An antibody Fv against a Streptomyces PqqD family chaperone

The starting design was an antibody Fv, its heavy and light variable domains lying across the helices and strands of a PqqD family peptide modification chaperone from Streptomyces.

Target: MLTVAPGVYHADTEQGTAILNTRTGQWLSLAPAATQVWREALRHGSVDGLADRIAVPAGLDPAATQAAVARCVAALLEHGVLIDVARPVARRRRRWWR

Starting design: VH: EVQLQESGPSLVKPSQTLSLTCSVTGDSISGLYYSWIRKFPGNKLEYMGYIDPFGITRYHPSLKSRISITRDTSKNQHYLQLSSVTTEDTATYYCANDNRGYWGEGTLVTVSA VL: DIVLTQSPATLSVTPGDSVSLSCRASQSVDFFLHWYQQKSHESPRLLIKYAELRSSGIPSRFSGSGSGTDFTLSINSVETEDFGMYFCQQTYSFPNTFGGGTKLEIK

This is the structural model for those sequences.
């Protein structure tokens, strides 16, 4: 499950999203298609099915688009702005959270 | 470390196509714009356009009929083509990863008969 | 296009002086305003990103402030290596645009 990393902030522009990682002091500027990857990951915890939703309206090759989505997720993970959290077995017992 | 290097001819004749290569080392994050920016004599800067990780481009409206930005991801290179050049296209051309604020060294292209 | 107007065009100072450079946008760019330094025959160097965040390796004498349409780059106690051109850039709306620059020169 993909989720935003701690200490990460983001803001929208007319052309995409800017992401600030306060732990590293690094920032990323995302173009519109990469912004969709970011929003999908935050909203749903995965990017399953997103490549077709990008590729079909744009007339792009679906396999190449799926590879681009995967590279984008890998880059967001590498920069530490997304994290991949395994779904814990004990999630049903969580009483507090920070 | 991210490094960008422009290469191509320094002299182009009017009506020809200006072609430049940007070679990128150290960083190819798919969320980044790769862009071309030029600096005219007199220090005016113009953002020419970008290419994104999906190969989708966006161009400055004044250049839209003459500009092409492409890439070869296997070589980690981006390319600028500007057709039908005039002396008004004389400028220093930079490729940039402006997501991180890194610009190449720039290459002066003179358009002269 | 969003027009960025920098003032003054030229700022003549003695090392040790503190200065402020202005950038005004023709419409709001929120905080998507960045400052670059460019010395002769060099590529631009990012100083301040997102109005107020110093880029890596930038001395603390550089600071940025503002939001919306009015932005300021401040240099506390100018050093001899600080002379050169300063540009603001907005990345809120395409096409990205740059200011006309402020030349910081020795008095």
């Amino acid at each position: 499950m993909l989720t935003v990393a701690p200490g990460v902030y983001h803001a929208d522009t007319e052309q995409g999203t800017a992401i600030l990682n306060t732990r590293t002091g690094q920032w990323l500027s995302l173009a519109p298609a990469a912004t969709q990857v970011w929003r999908e990951a935050l909203r749903h915890g995965s990017v399953d099915g997103l490549a077709d939703r990008i590729a079909v309206p744009a007339g792009l090759d679906p396999a190449a688009t799926q590879a681009a989505v995967a590279r984008c997720v890998a880059a967001l993970l590498e920069h530490g702005v997304l994290i991949d959290v395994a779904r814990p077995v004990a999630r049903r017992r969580r009483r507090w959270w920070r | 470390e991210v490094q960008l290097q422009e290469s191509g001819p320094s002299l182009v004749k009017p009506s020809q196509t200006l072609s430049l290569t940007c070679s990128v080392t150290g960083d190819s994050i798919s969320g980044l714009y790769y862009s071309w920016i030029r600096k005219f004599p007199g220090n005016k800067l113009e953002y020419m356009g970008y290419i994104d990780p999906f190969g989708i481009t966006r161009y400055h409206p004044s250049l839209k009929s003459r500009i092409s930005i492409t890439r070869d991801t296997s070589k980690n290179q981006h390319y600028l083509q500007l057709s039908s050049v005039t002396t008004e296209d004389t400028a220093t051309y930079y490729c940039a990863n402006d997501n991180r604020g890194y610009w190449g060294e720039g290459t002066l292209v003179t358009v002269s008969a | 296009d969003i027009v960025l107007t920098q003032s003054p065009a030229t700022l003549s100072v003695t090392p040790g002086d503190s200065v402020s450079l202005s950038c005004r946008a023709s419409q709001s760019v929120d905080f998507f305003l960045h400052w670059y330094q460019q010395k002769s025959h060099e590529s631009p160097r990012l100083l301040i990103k997102y109005a107020e965040l110093r880029s890596s390796g930038i001395p603390s004498r550089f600071s940025g402030s503002g939001s919306g349409t009015d932005f300021t780059l401040s240099i506390n106690s100018v050093e001899t290596e600080d002379f050169g051109m300063y540009f603001c850039q907005q990345t809120y709306s395409f096409p990205n645009t740059f200011g006309g620059g402020t030349k910081l020169e020795i008095k």

Numbering runs sequentially along each chain, and residues not marked heavy or light are the target's. Heavy Phe54 sat among helical side chains, while heavy Tyr33 lay along Ser29, Leu30 and Ala31. The light chain covered the strand face around Ala18 and Trp27 and met the loop from Thr13 to Gln15.

All the structures and binding changes here were computed, and none was observed experimentally. Each round was compared with the reference, the best design up to that point.

We begin with heavy Tyr33Phe and heavy Asp98Ser, for which predicted binding was far lower. The phenylalanine kept Ser29 and Leu30 but lost Ala31, and the serine gave up the aspartate's faint touch on Trp27. Heavy Asn99 also left Leu28, and light Phe31 left Ala11. Either substitution could have been responsible.

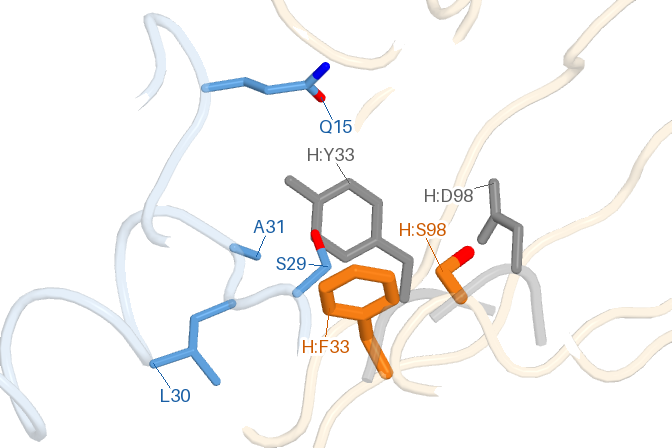
Heavy Tyr33Phe and Asp98Ser near target Ser29, Leu30 and Ala31, with old side chains gray, new ones orange and target residues blue. The close-ups each come from a single predicted structure, whose polar contacts are dashed; the description keeps to bonds found in a majority of the models.

For the heavy Phe54Ile variant, computed affinity declined sharply. The ring had nestled among Ala33, Ala34, Ile54, Thr65, Ala68 and Val69, and with isoleucine the complex could not be placed reliably. Greasiness alone was apparently insufficient, perhaps because a short, branched side chain cannot fill that pocket.

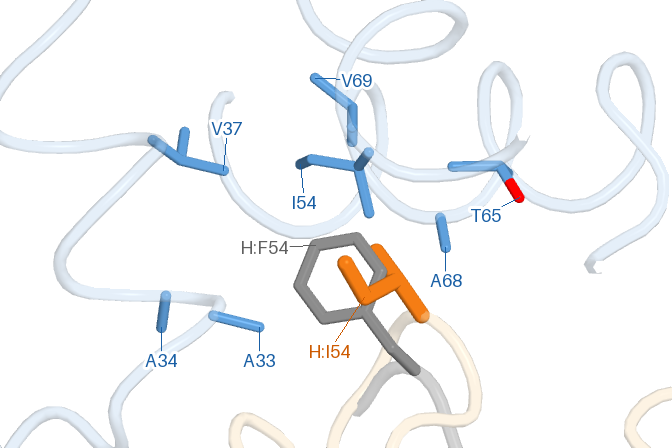
Heavy Phe54Ile with target Ala33, Ala34, Ile54, Thr65, Ala68 and Val69.

Round three brought heavy Ser30Thr and heavy Phe54Asn, and a probable large impairment. The serine had rested against Arg71 and the ring in its pocket, but now no dependable arrangement emerged. A polar amide seems ill suited to that nonpolar hollow, though its effect was not isolated.

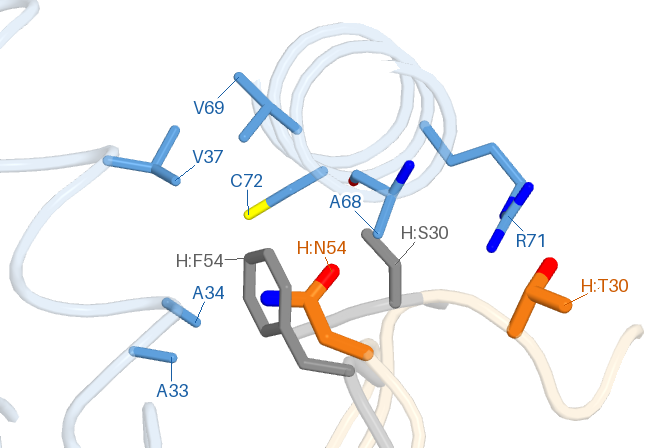
Heavy Phe54Asn and Ser30Thr, laid onto the earlier pose, near target Ala33, Ala34, Val69 and Arg71.

With heavy Arg58Phe and light Phe32Gln, affinity would probably decrease steeply. The arginine had only grazed Gln15, whereas the light-chain ring had covered Ala11, Thr13 and Ala18. The variant's position was uncertain. Losing aromatic cover over those small residues is one plausible cause.

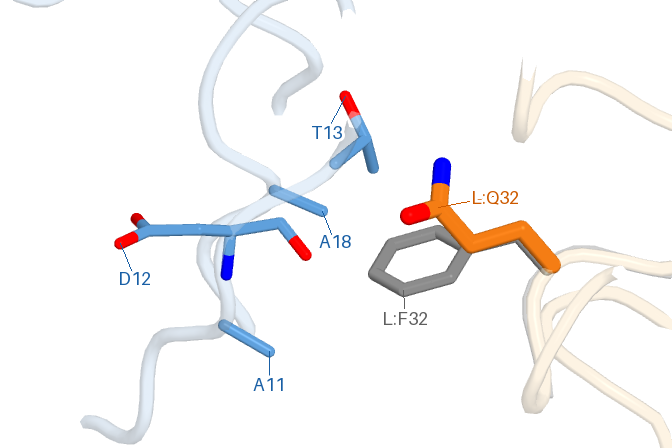
Light Phe32Gln, laid onto the earlier pose, with target Ala11, Thr13 and Ala18.

For heavy Ser30Gly and heavy Tyr33Ser, modelled binding was about steady. The glycine scarcely reached Arg71, and the new serine kept only a trace of contact with Ala31. Meanwhile heavy Arg100 settled against His79 and light Phe94 against Gln15, possibly compensating. The tyrosine was evidently dispensable in this pairing, so round one cannot be explained simply by its missing hydroxyl.

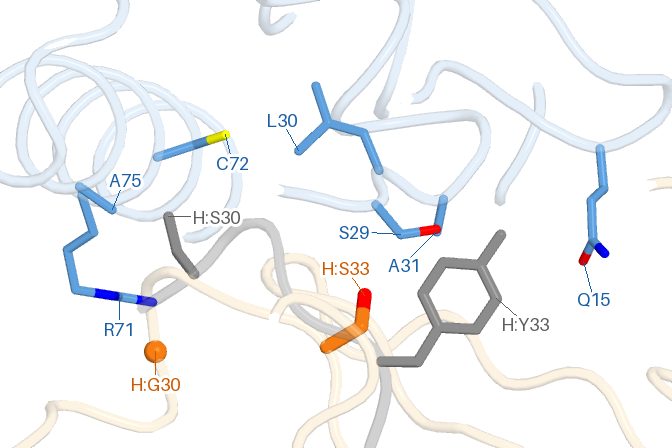
Heavy Tyr33Ser and Ser30Gly near target Ser29, Leu30, Ala31 and Arg71.

For the light Tyr92Ile variant, predicted affinity improved, and it became the reference. The tyrosine, in CDR-L3, had lain against Thr13 and Glu14 and made a backbone hydrogen bond with Glu14. Isoleucine kept only Thr13. Elsewhere, light Tyr50 gained a hydrogen bond to Ser29, light Phe94 met Gln15 and heavy Ile56 reached Ala58, though contacts with Leu30 and Ala11 were lost. The smaller side chain may have let the whole Fv seat better.

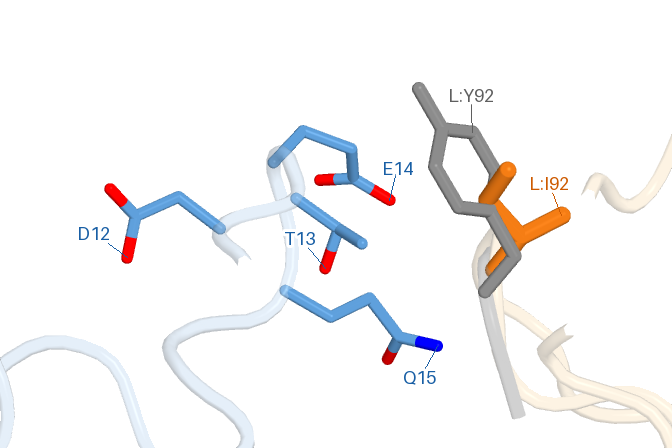
Light Tyr92Ile beside target Thr13, Glu14 and Gln15.

Heavy Leu32Lys with heavy Phe54Leu amounted to a probable severe impairment. The original leucine had leaned on Leu28 and Leu30, and the ring had filled its pocket, but the variant found no trustworthy fit. Charge against a greasy patch and an underfilled pocket could each have contributed.

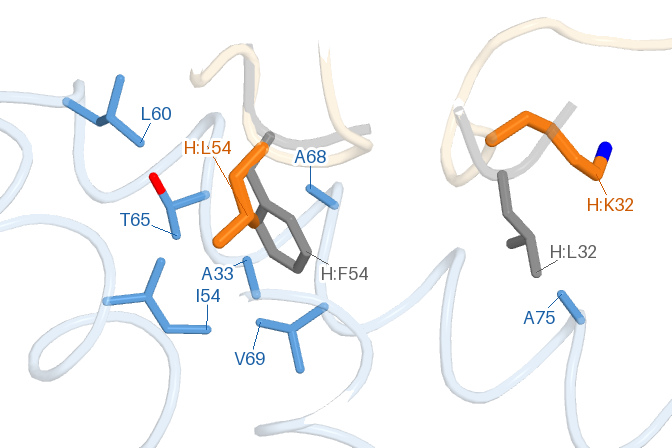
Heavy Phe54Leu and Leu32Lys, laid onto the earlier pose, near target Ala33, Ile54, Val69 and Ala75.

Given heavy Pro53Met and heavy Arg100Leu, affinity would probably increase, and both were carried forward. The CDR-H2 proline had only skimmed Ala68, Arg71 and Cys72, while the longer, flexible methionine lay against Arg71 and Cys72. Heavy position 100 had no lasting contact before or after. Heavy Tyr33 gained a hydrogen bond to Ser29 as light Tyr50 lost its own. The contacts pointed toward methionine, without separating the two substitutions.

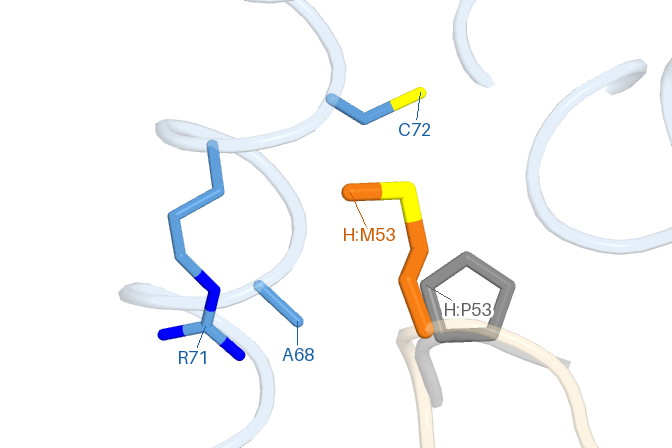
Heavy Pro53Met against target Ala68, Arg71 and Cys72.

For heavy Leu32Phe and light Leu53Phe, computed binding was higher, and this pair joined the reference. In CDR-H1, leucine had by now been making only glancing contact, whereas phenylalanine pressed against Leu28, Leu30, Ala75, Leu76 and His79. The broad ring appeared to suit this largely nonpolar junction of strand and helix. In CDR-L2, the other new ring kept Trp27 and added Leu20.

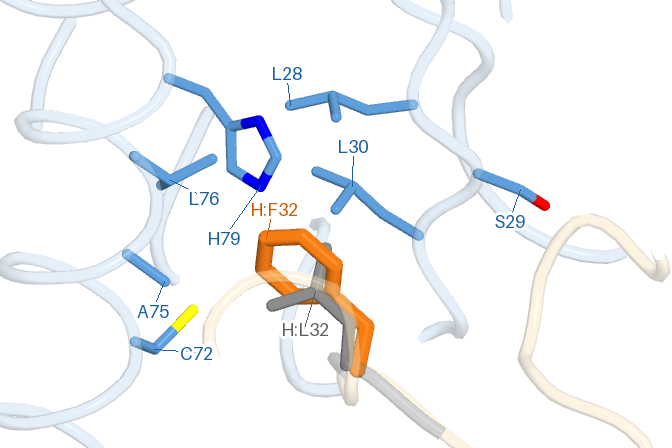
Heavy Leu32Phe among target Leu28, Leu30, Ala75, Leu76 and His79.

For the variant with heavy Ser30Gln and heavy Arg58Ser, predicted affinity held steady, and the reference stood. Neither residue at heavy position 30 engaged the target consistently. The arginine had come to form a salt bridge with Glu14, which serine could not replace. That pairing seemed to be worth little, as is common when water competes for the charges.

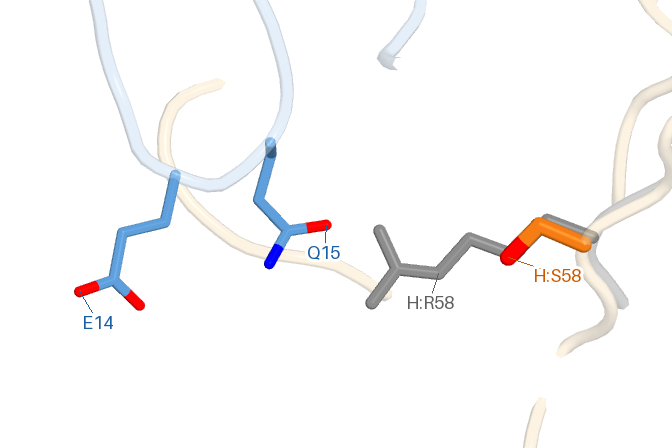
Heavy Arg58Ser near target Glu14 and Gln15.

Heavy Tyr50Asp with light Tyr50Leu was a probable impairment. The heavy-chain tyrosine had covered Ala31, and aspartate made no stable contact. On the light chain, leucine kept Trp27 but traded Ala18 for Leu20. Light His34 and light Lys49 gained contacts, while those with Ala11 and Arg71 weakened elsewhere. Giving up two broad rings may have cost more than the rearrangement returned.

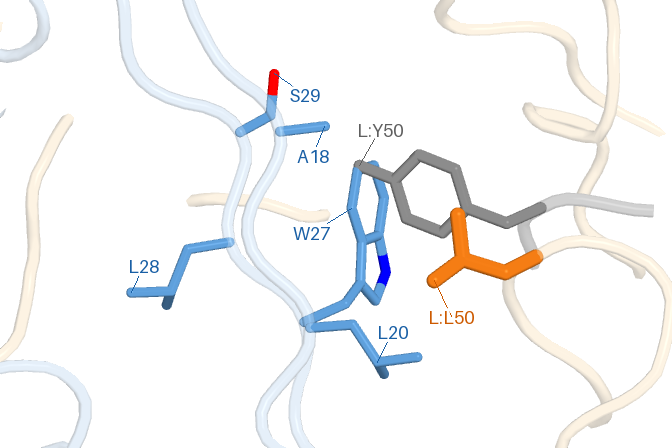
Light Tyr50Leu with target Ala18, Leu20 and Trp27.

With light Phe53Ser, affinity would probably stay put, so phenylalanine was retained. Serine exchanged the ring's packing against Leu20 and Trp27 for a hydrogen bond to Trp27. Since this ring could go at little cost, heavy Phe32 became the likelier source of the gain in round nine.

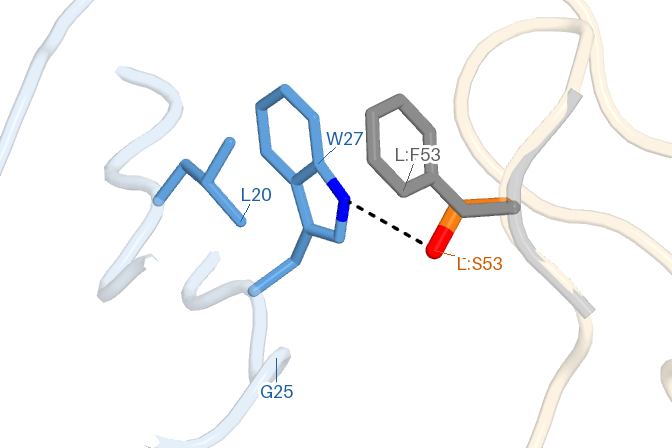
Light Phe53Ser near target Leu20, Gly25 and Trp27.

For heavy Tyr33Gln and heavy Ile56His, modelled binding was much lower. Glutamine kept Ala31 but lost both packing and hydrogen bond at Ser29. Histidine touched Ala58 and Leu60, as isoleucine had. CDR-H2 gained contacts around Ala33, while heavy Phe32 came away from Leu28 and Leu30. Because serine had been tolerated at heavy position 33, that wider shift may have mattered more than the missing tyrosine.

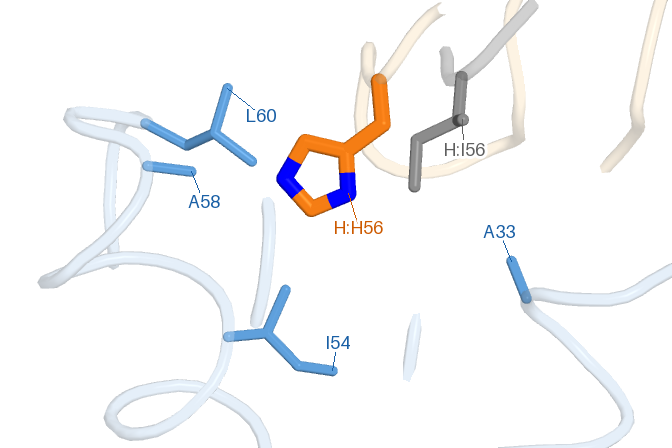
Heavy Ile56His with target Ala33, Ile54, Ala58 and Leu60.

For the heavy Ile56Tyr variant, expected affinity declined. Tyrosine preserved the contacts with Ala58 and Leu60, added Ala33 and hydrogen-bonded to the backbone of Ile54. Yet neighboring heavy Phe54 lost Ala34. A bulky ring at the pocket's rim may have disturbed the one inside, despite making more contacts itself.

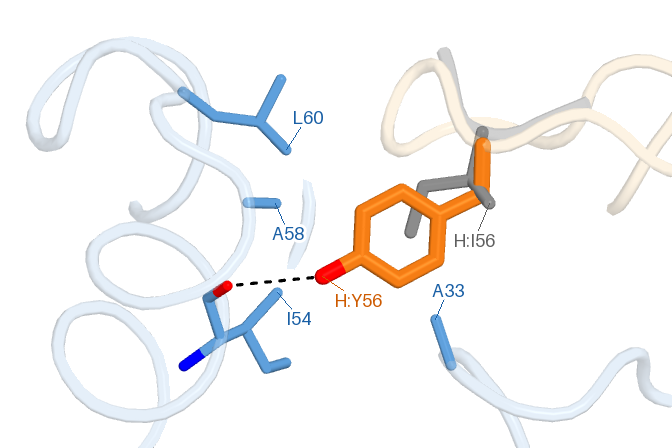
Heavy Ile56Tyr with target Ala33, Ile54, Ala58 and Leu60.

Light Phe53Tyr with light Phe94Met was a probable wash and was not adopted. Tyrosine sat on Leu20 and Trp27 just as phenylalanine had. Methionine merely brushed Gln15, giving up the former packing there and a backbone hydrogen bond to Glu14. Both sites appeared to have some latitude.

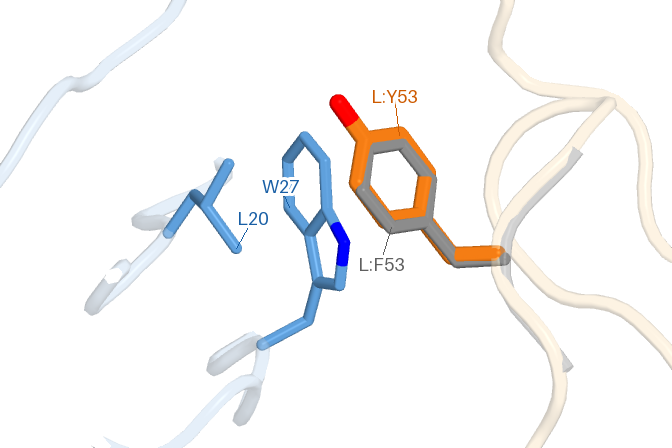
Light Phe53Tyr beside target Leu20 and Trp27.

With heavy Met53Pro and light Phe31Tyr, affinity would probably fall a long way. The restored proline just reached Ala68, losing methionine's packing on Arg71 and Cys72 and its backbone hydrogen bond to Arg71. The tyrosine did not maintain phenylalanine's hold on Ala11 and Trp27. This agreed with round eight in favoring methionine, though the light-chain substitution could share the blame.

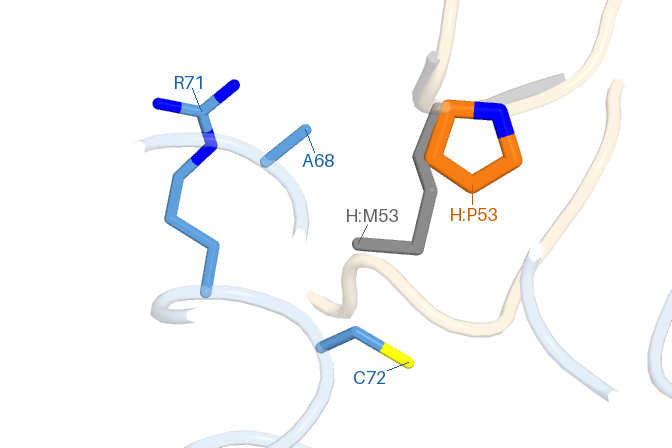
Heavy Met53Pro with target Ala68, Arg71 and Cys72.

For heavy Phe32Gly and light Ile92Lys, predicted binding was lower. Glycine vacated the patch formed by Leu28, Leu30, Ala75, Leu76 and His79, while lysine still lay against Thr13. New hydrogen bonds from the heavy-chain backbone to Arg71 and Ser29 apparently did not compensate. The missing ring was the more visible loss, although the added charge was never tested alone.

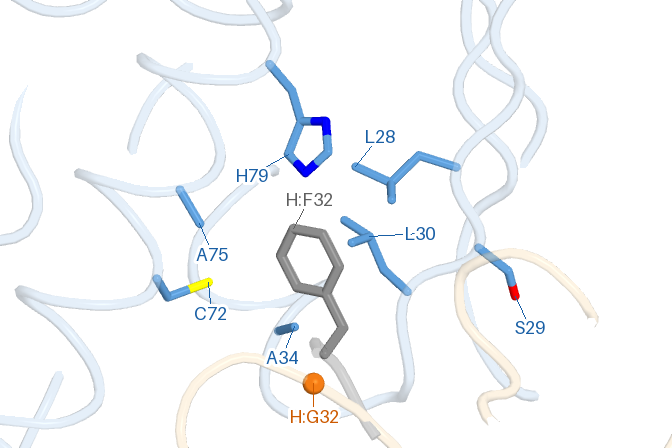
Heavy Phe32Gly with target Leu28, Leu30, Ala75 and His79.

For the variant with heavy Asn99Val and light Asn96Tyr, computed affinity declined greatly. In CDR-H3, valine, like the asparagine, made only marginal contact around Trp27. In CDR-L3, tyrosine lost the hydrogen bond to Gln15, and light Thr91, light Ile92 and light Phe94 each lost a contact with the same target loop. The large ring may have crowded that loop out, although the valine could also have contributed.

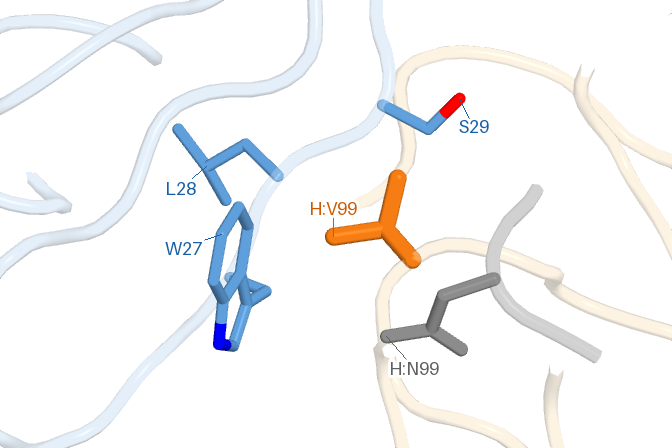
Heavy Asn99Val near target Trp27, Leu28 and Ser29.

The best design overall was therefore the reference from round nine, carrying heavy Leu32Phe, heavy Pro53Met, heavy Arg100Leu, light Leu53Phe and light Tyr92Ile. It was predicted to bind far better than the start, with a confidently modelled interface.

Final design: VH: EVQLQESGPSLVKPSQTLSLTCSVTGDSISGFYYSWIRKFPGNKLEYMGYIDMFGITRYHPSLKSRISITRDTSKNQHYLQLSSVTTEDTATYYCANDNLGYWGEGTLVTVSA VL: DIVLTQSPATLSVTPGDSVSLSCRASQSVDFFLHWYQQKSHESPRLLIKYAEFRSSGIPSRFSGSGSGTDFTLSINSVETEDFGMYFCQQTISFPNTFGGGTKLEIK

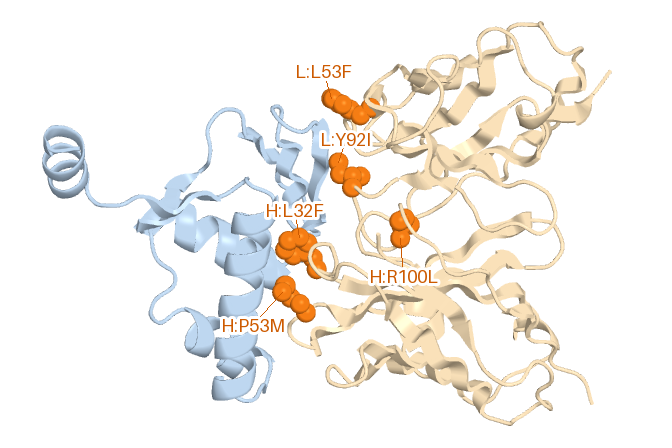
The whole final complex, with the target pale blue, the binder pale orange and side chains that differ from the start as orange spheres.

What, then, did this target want? The predictions favored phenylalanine at heavy 54, in the pocket between the helices, flanked by methionine at heavy 53 along Arg71 and Cys72 and a compact isoleucine at heavy 56. They also favored phenylalanine at heavy 32, bridging the Leu28 strand and the Ala75 helix. On the light chain they preferred isoleucine to tyrosine at 92 and, on evidence from paired substitutions only, supported keeping aromatic rings at light 31, 32 and 50 and a small hydrogen-bonding residue at light 96 for Gln15.

Heavy 30, light 53 and the salt bridge from heavy 58 looked negotiable, while heavy 33 gave mixed results. The predictions argued against replacing the ring at heavy 54 with aliphatic or polar residues, stripping the side chain from heavy 32, and adding bulk at heavy 56 or beside Gln15.